# Side-chain substitutions in a minibinder against SdpR

The target was the transcriptional repressor SdpR from *Blastopirellula*.

Target sequence: MSSAQDPAEIPGADACANYLKALADPHRLQIIRALQQGAMSVSDIALLLELEIANASHHLRVLYHAQIVKTHKDGKFVYYEVNPAFLKSKAASSFDFGCCQFDLRNLE

Starting binder sequence: PLTKEKMMELDDKMLDILEQYKSEEDAKKKIDELKEMMPGDPKLDELMDEFFEAMLEYKKGDKETFDEVFSAQQDVMDYLEELLNQ

Structure prediction before any mutation:
């Protein structure tokens, strides 16, 4: 039962659907593409995407709860980054959820 | 009982309070309502109070303090994950 929460294993249909649901939003796809360039705070994301700070945080928390992104703290700041378990390499533009691969190119 | 769905709901509602902020009294009432939704846990209550205080500092007009709001929010979630994984 707990294996569905391990991104390093092949997830079942429910876990896979949850990853896809978390990505089914234009802003969240843009956030993921931005985070492929490096870790960013909520304020960085809000500025980049021209979103209100609380709205940007809502999107990031959806991705966080789906385990697609992880957080780390540097002093008072919370930075988000793509969960390394889903990257083939740091230079890769694709995500590997085990059940499927995702290539995020040409997002506007 | 604590579930991942309740954690996600709390996380989202804490951000709603920040986004819909009207006054200290209104925000305090909403934080207290959220505490009633959760299991009675003094550490959780303390962390939620820290989120409330950080939000008040942010609303005093210092934009750089909003990172403290998100740090306090993450502290709440980190603690809830510890409880869920026991």
């Amino acid at each position: 039962m707990s294996s569905a929460q391990d991104p390093a294993e092949i997830p079942g249909a429910d876990a896979c659907a949850n990853y896809l649901k978390a990505l089914a939003d234009p802003h969240r796809l843009q956030i993921i593409r931005a985070l492929q360039q490096g870790a960013m705070s909520v304020s960085d994301i809000a500025l980049l995407l021209e979103l209100e700070i609380a709205n940007a945080s809502h999107h990031l928390r959806v991705l966080y709860h789906a385990q697609i992104v992880k957080t780390h703290k540097d002093g008072k700041f919370v930075y988000y980054e793509v969960n390394p378990a889903f990257l083939k390499s740091k230079a890769a533009s694709s995500f590997d959820f085990g059940c499927c691969q995702f290539d995020l190119r040409n997002l506007e | 009982p604590l579930t991942k769905e309740k954690m996600m709901e709390l996380d989202d509602k804490m951000l709603d309070i920040l986004e819909q902020y009207k006054s200290e009294e209104d925000a305090k009432k909403k934080i207290d309502e959220l505490k009633e939704m959760m299991p009675g846990d003094p550490k959780l209550d303390e962390l939620m109070d820290e989120f409330f205080e950080a939000m008040l500092e942010y609303k005093k007009g210092d934009k750089e303090t909003f990172d403290e709001v998100f740090s306090a929010q993450q502290d709440v979630m980190d603690y809830l994950e510890e409880l869920l994984n026991q």

All structures and outcomes described here were computational predictions, and none was checked by experiment.

## 1. Met8Ile

Met8Ile, in the binder's first helix, was predicted to be neutral. The branched isoleucine rested against target His65 as methionine had, suggesting that either hydrophobic side chain could serve. Binder Asp12 lost its hydrogen bond to target His58 without evident cost. The parent sequence was retained.

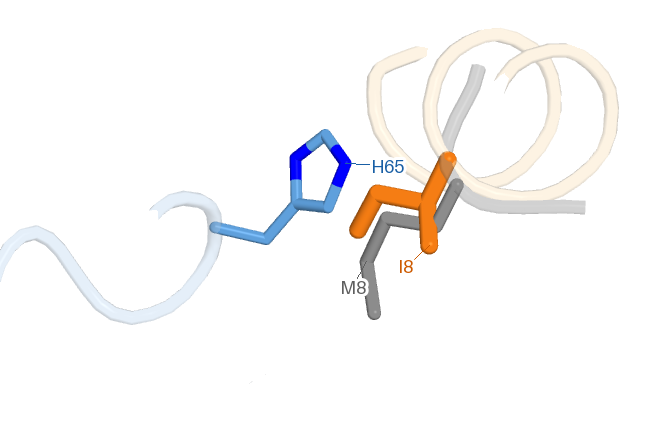
Met8Ile beside target His65, with the old side chain in gray, the new one in orange and target residues in blue. The close-ups each come from a single predicted structure, whose polar contacts are dashed; the discussion ignores those that don't recur across predictions.

## 2. Asp11Gln, Glu19Arg and Asp75Trp

With Asp11Gln, Glu19Arg and Asp75Trp, predicted affinity was much lower. In the parent sequence, Asp11 had formed a salt bridge with target Arg61 and a hydrogen bond with His65, while Glu19 had hydrogen-bonded to target His58 and Asp75 had paired with target Lys73. The variant could not be placed reliably. Removing these acids from a basic surface was a plausible cause, although their individual shares were unresolved.

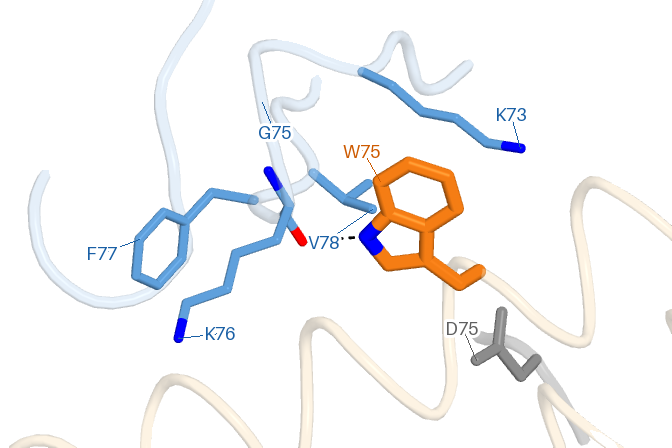
Asp75Trp with target Lys73, Gly75, Lys76, Phe77 and Val78.

## 3. Phe66Leu, Glu68Lys and Asp75Asn

The fourth-helix combination of Phe66Leu, Glu68Lys and Asp75Asn was predicted to be tolerated, but was not kept. Leu66 maintained the packing on target Ile53 and lost that on Ser43. Lys68 still lay against target Lys76 without the salt bridge, and Asn75 only grazed target Lys73. Binder Asp78 took up a salt bridge with Lys73, which may have compensated.

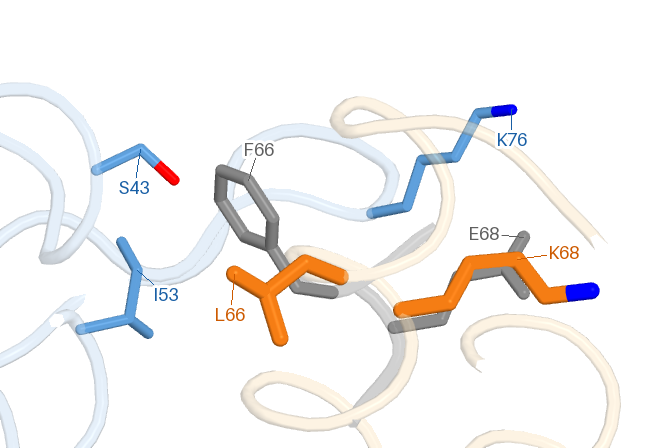
Phe66Leu and Glu68Lys with target Ser43, Ile53 and Lys76.

## 4. Asp11Gln

Asp11Gln alone was predicted to be strongly deleterious, and no dependable binding mode emerged. Glutamine could still form hydrogen bonds, but was longer and lacked the charge that paired with target Arg61. A short carboxylate engaging both Arg61 and His65 thus appeared to anchor the first helix, and its loss would have sufficed to explain variant 2.

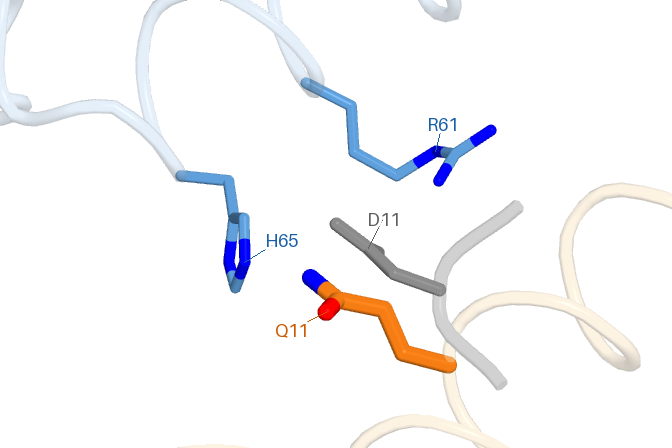
Asp11Gln with target Arg61 and His65.

## 5. Phe66Leu

The variant carrying only Phe66Leu was predicted to bind better and became the parent sequence. Leucine kept the contact with target Ile53 but not Ser43, and binder Glu68 lost its salt bridge to target Lys76. These losses did not explain the gain, though a smaller aliphatic side chain may have fitted Ile53 more comfortably. In variant 3, the accompanying substitutions had presumably offset this benefit.

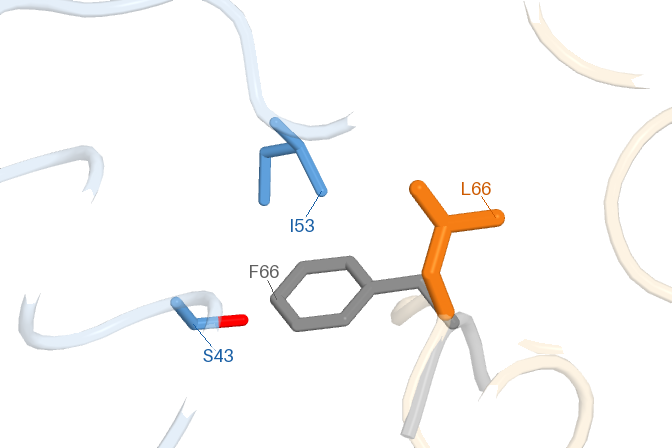
Phe66Leu with target Ser43 and Ile53.

## 6. Glu64Ser

Glu64Ser left predicted affinity essentially unchanged and was not adopted. Neither glutamate nor serine at this fourth-helix position made a persistent contact with the target, consistent with the charge being dispensable.

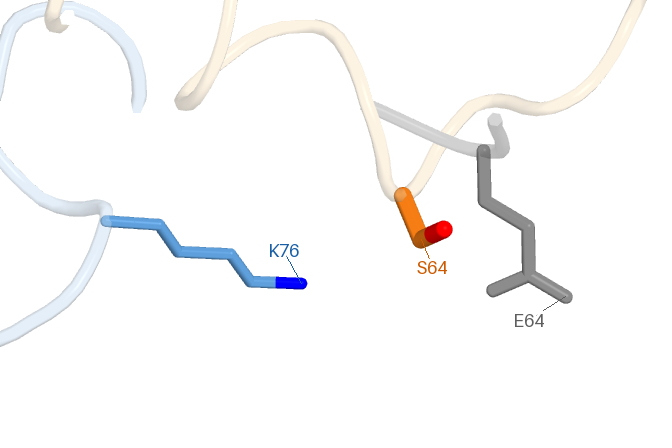
Glu64Ser with target Lys76.

## 7. Asp11Ala, Leu66Ala and Gln73Tyr

Together, Asp11Ala, Leu66Ala and Gln73Tyr were predicted to be severely damaging. The alanines removed the carboxylate serving target Arg61 and His65 and shortened the side chain covering target Ile53. Tyrosine added bulk where glutamine had only brushed target Ser57 and Arg61. No reliable complex was obtained. Given variant 4, the loss of Asp11 was a likely contributor, and the other substitutions could not be judged separately.

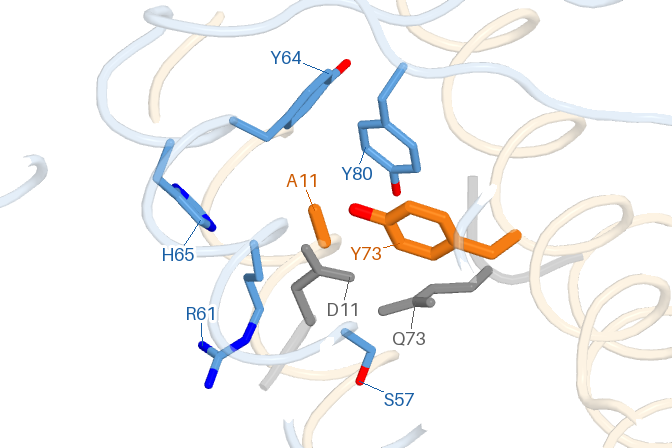
Asp11Ala and Gln73Tyr with target Ser57, Arg61, Tyr64, His65 and Tyr80.

## 8. Met8Ile, Glu19Ala and Gln74Trp

A variant combining Met8Ile, Glu19Ala and Gln74Trp was predicted to bind far worse, and its position on the target was uncertain. Gln74, in the fourth helix, had hydrogen-bonded to target Arg61 and Tyr64 and lain against Thr71. A bulky indole would be unlikely to reproduce this polar arrangement. Met8Ile had been neutral alone, but Glu19Ala also removed a hydrogen bond to target His58, so tryptophan remained only a suspect.

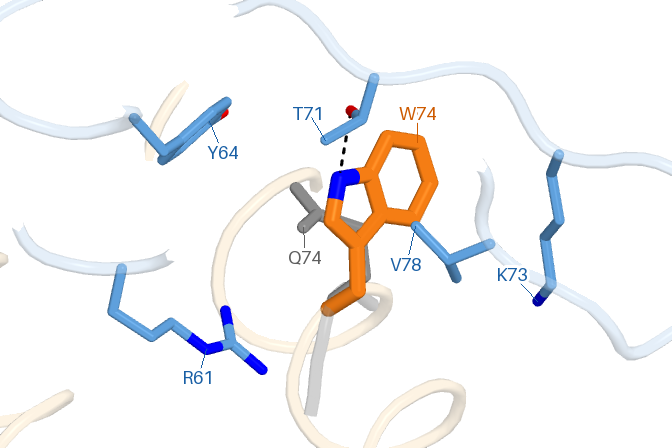
Gln74Trp with target Arg61, Tyr64, Thr71, Lys73 and Val78.

## 9. Leu15Gly, Gln74Glu and Asp75Asn

Predicted affinity was again much lower with Leu15Gly, Gln74Glu and Asp75Asn, which gave no well-defined complex. Glycine removed the side chain resting on target Ser57 and His58 and may have loosened the first helix. Glutamate preserved the shape of Gln74 but lacked its hydrogen-bond donor. Since Asp75Asn had been tolerated within variant 3, positions 15 and 74 were the likelier causes.

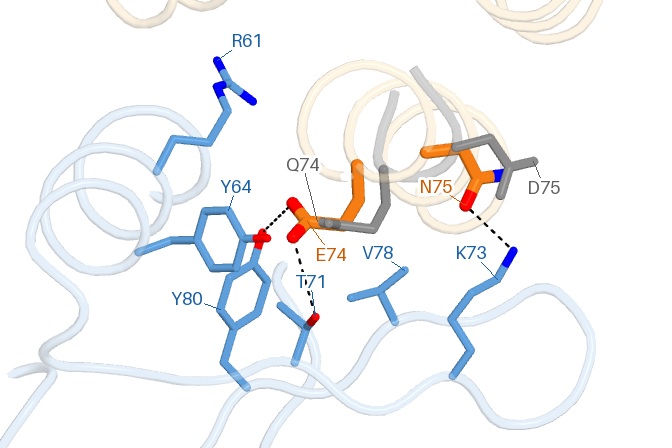
Gln74Glu and Asp75Asn with target Arg61, Tyr64, Thr71, Lys73, Val78 and Tyr80.

## 10. Asp16Pro, Glu19Gln and Asp75Gln

Asp16Pro, Glu19Gln and Asp75Gln were jointly predicted to be neutral, despite placing proline in the first helix. Positions 16 and 19 both lost hydrogen bonds to target His58, although Gln19 stayed against target Ala54. Binder Leu15 exchanged its contact with His58 for one with Ala54, and Gln75 scarcely reached target Lys73. The lost polar interactions therefore seemed nonessential. The parent sequence was retained.

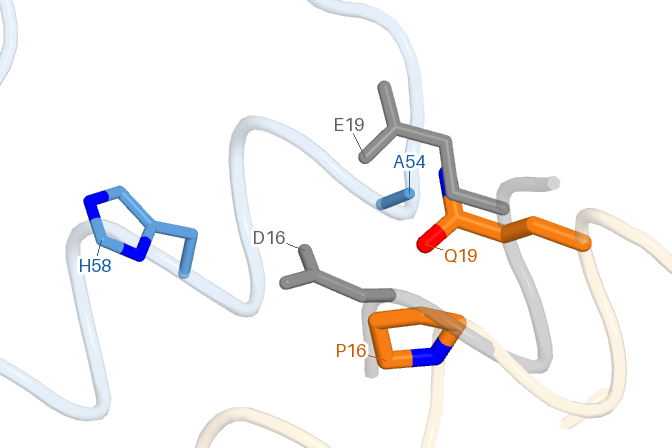
Glu19Gln and Asp16Pro with target Ala54 and His58.

## 11. Met7Gln, Asp11His and Phe70Lys

The set of Met7Gln, Asp11His and Phe70Lys was predicted to be highly deleterious, leaving no trustworthy binding mode. Met7 had only skimmed target His65, but histidine at position 11 could not supply the negative charge for target Arg61. Phe70 had covered target Val42, Ile53 and Ser57, a largely nonpolar patch poorly suited to a charged amine. Either of the latter substitutions could have been responsible.

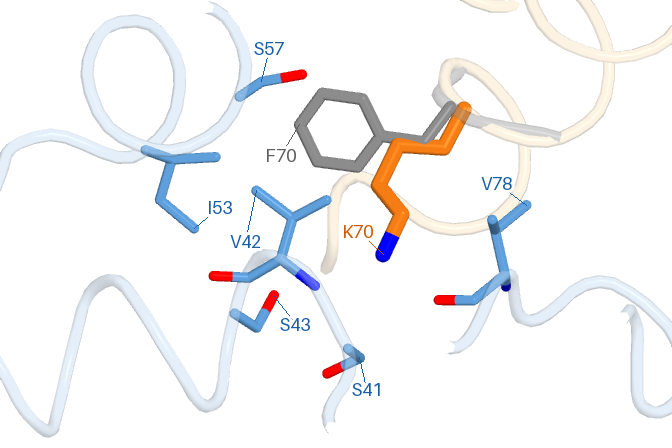
Phe70Lys, with the variant superimposed on the earlier design's pose, beside target Ser41, Val42, Ser43, Ile53, Ser57 and Val78.

## 12. Leu18Phe, Glu19Ala and Lys29Ala

Leu18Phe, Glu19Ala and Lys29Ala were predicted to be advantageous in combination and were carried forward. Phe18 made slight contact with target Ile53, where leucine had made no lasting one, possibly extending the hydrophobic interface. Ala19 gave up the hydrogen bond to target His58 and only grazed Ala54. Position 29, in the second helix, had no stable target contact in either form. No single substitution could be credited, but the tolerance of Ala19 strengthened the case against Trp74 in variant 8.

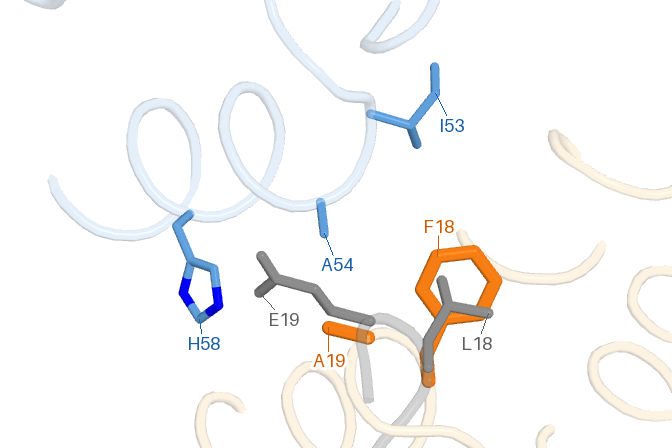
Glu19Ala and Leu18Phe with target Ile53, Ala54 and His58.

## 13. Glu64Ser, Asp67Glu and Met77Ile

Predicted affinity was higher with Glu64Ser, Asp67Glu and Met77Ile, and this variant became the parent sequence. The longer Glu67 kept its packing on target Phe77 and reached target Ser43 with a new hydrogen bond. Ile77, like methionine, lay only lightly against target Arg61, Tyr64 and His65. Binder Glu81 gained packing on Tyr64, while binder Gln74 lost contact with target Thr71 and Val78. Ser64 still made no lasting contact and had been neutral alone, making Glu67 a plausible but unproven source of the gain.

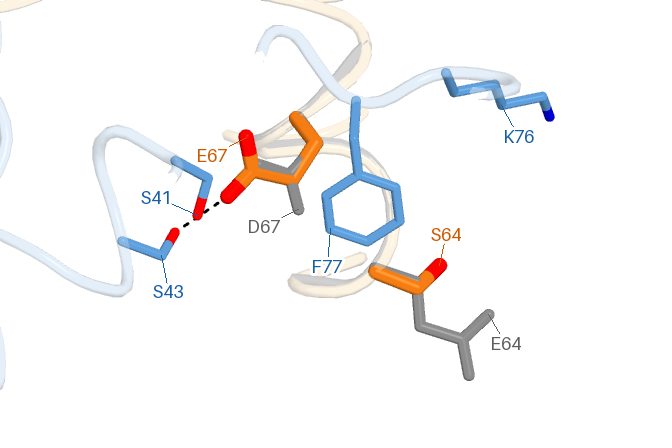
Asp67Glu and Glu64Ser with target Ser41, Ser43, Lys76 and Phe77.

## 14. Glu68Asp

Glu68Asp was predicted to be tolerated but brought no benefit and was not kept. In the current parent sequence, Glu68 both packed against target Lys76 and formed a salt bridge with it. The shorter aspartate preserved only the salt bridge, suggesting that the packing mattered little.

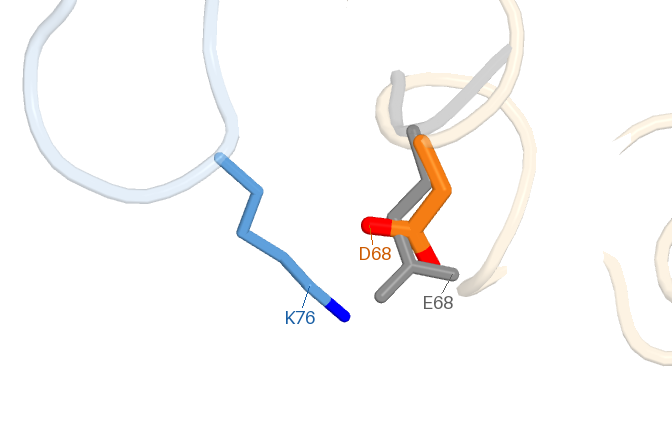
Glu68Asp with target Lys76.

## 15. Met8Ile

Met8Ile, repeated in this background, was once more predicted to be neutral. Isoleucine again reproduced the nonpolar contact of methionine with target His65, and Met8 was retained.

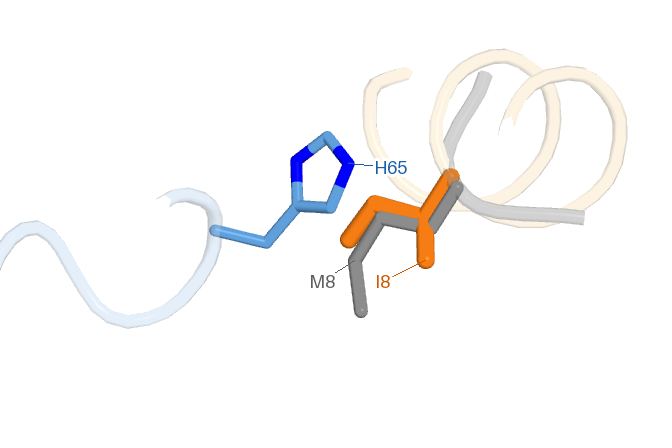
Met8Ile with target His65.

## 16. Lys4Arg, Met8Ile and Glu68Asp

With Lys4Arg, Met8Ile and Glu68Asp, the binder was predicted to bind about as well as the parent sequence. Arg4 lost the hydrogen bond that lysine had made to the backbone of target His65, while Ile8 stayed against that residue. Asp68 now made only glancing contact with target Lys76. Both lost polar interactions appeared peripheral, and the substitutions were not adopted.

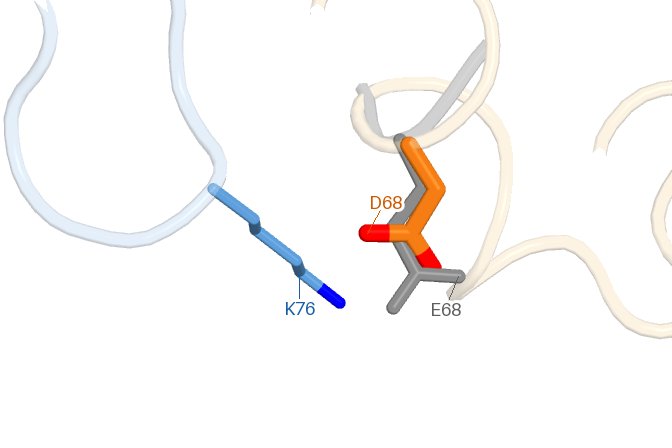
Glu68Asp with target Lys76.

## The resulting design and the preferences of SdpR

Variant 13 was the best design overall. It carried Leu18Phe, Glu19Ala, Lys29Ala, Glu64Ser, Phe66Leu, Asp67Glu and Met77Ile, had a confidently modelled interface, and was predicted to bind far better than the starting design.

Final binder sequence: PLTKEKMMELDDKMLDIFAQYKSEEDAKAKIDELKEMMPGDPKLDELMDEFFEAMLEYKKGDKSTLEEVFSAQQDVIDYLEELLNQ

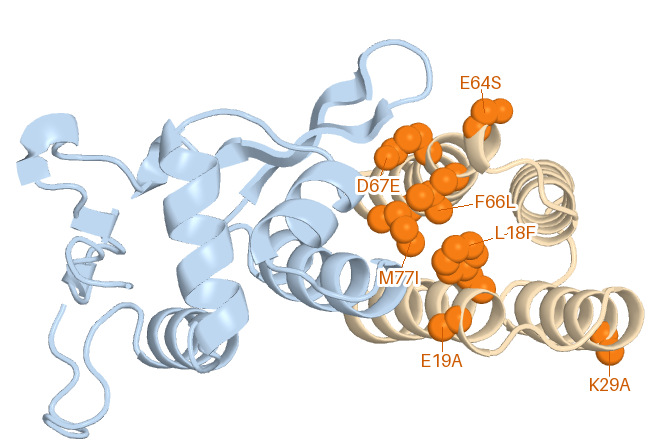
The whole final complex, with the target in pale blue, the binder in pale orange and side chains that differ from the start as orange spheres.

The predictions most clearly favored aspartate at binder position 11, facing target Arg61 and His65. They also favored hydrophobic cover around target Ile53, with leucine preferred to phenylalanine at position 66. On the less direct evidence of combined substitutions, they supported Phe70 over target Val42 and Ile53, Leu15 against target Ala54, Ser57 and His58, and Gln74 hydrogen-bonded to target Arg61 and Tyr64. Glu67, reaching target Ser43, and Phe18, near Ile53, each belonged to a beneficial set.

The margins were more permissive. Binder position 8 accepted methionine or isoleucine, and neither the hydrogen bonds to target His58 nor the salt bridges from positions 68 and 75 appeared individually essential. Above all, the predictions argued against replacing Asp11. More tentatively, they disfavored charge at position 70, glycine at position 15, and tryptophan or glutamate in place of Gln74.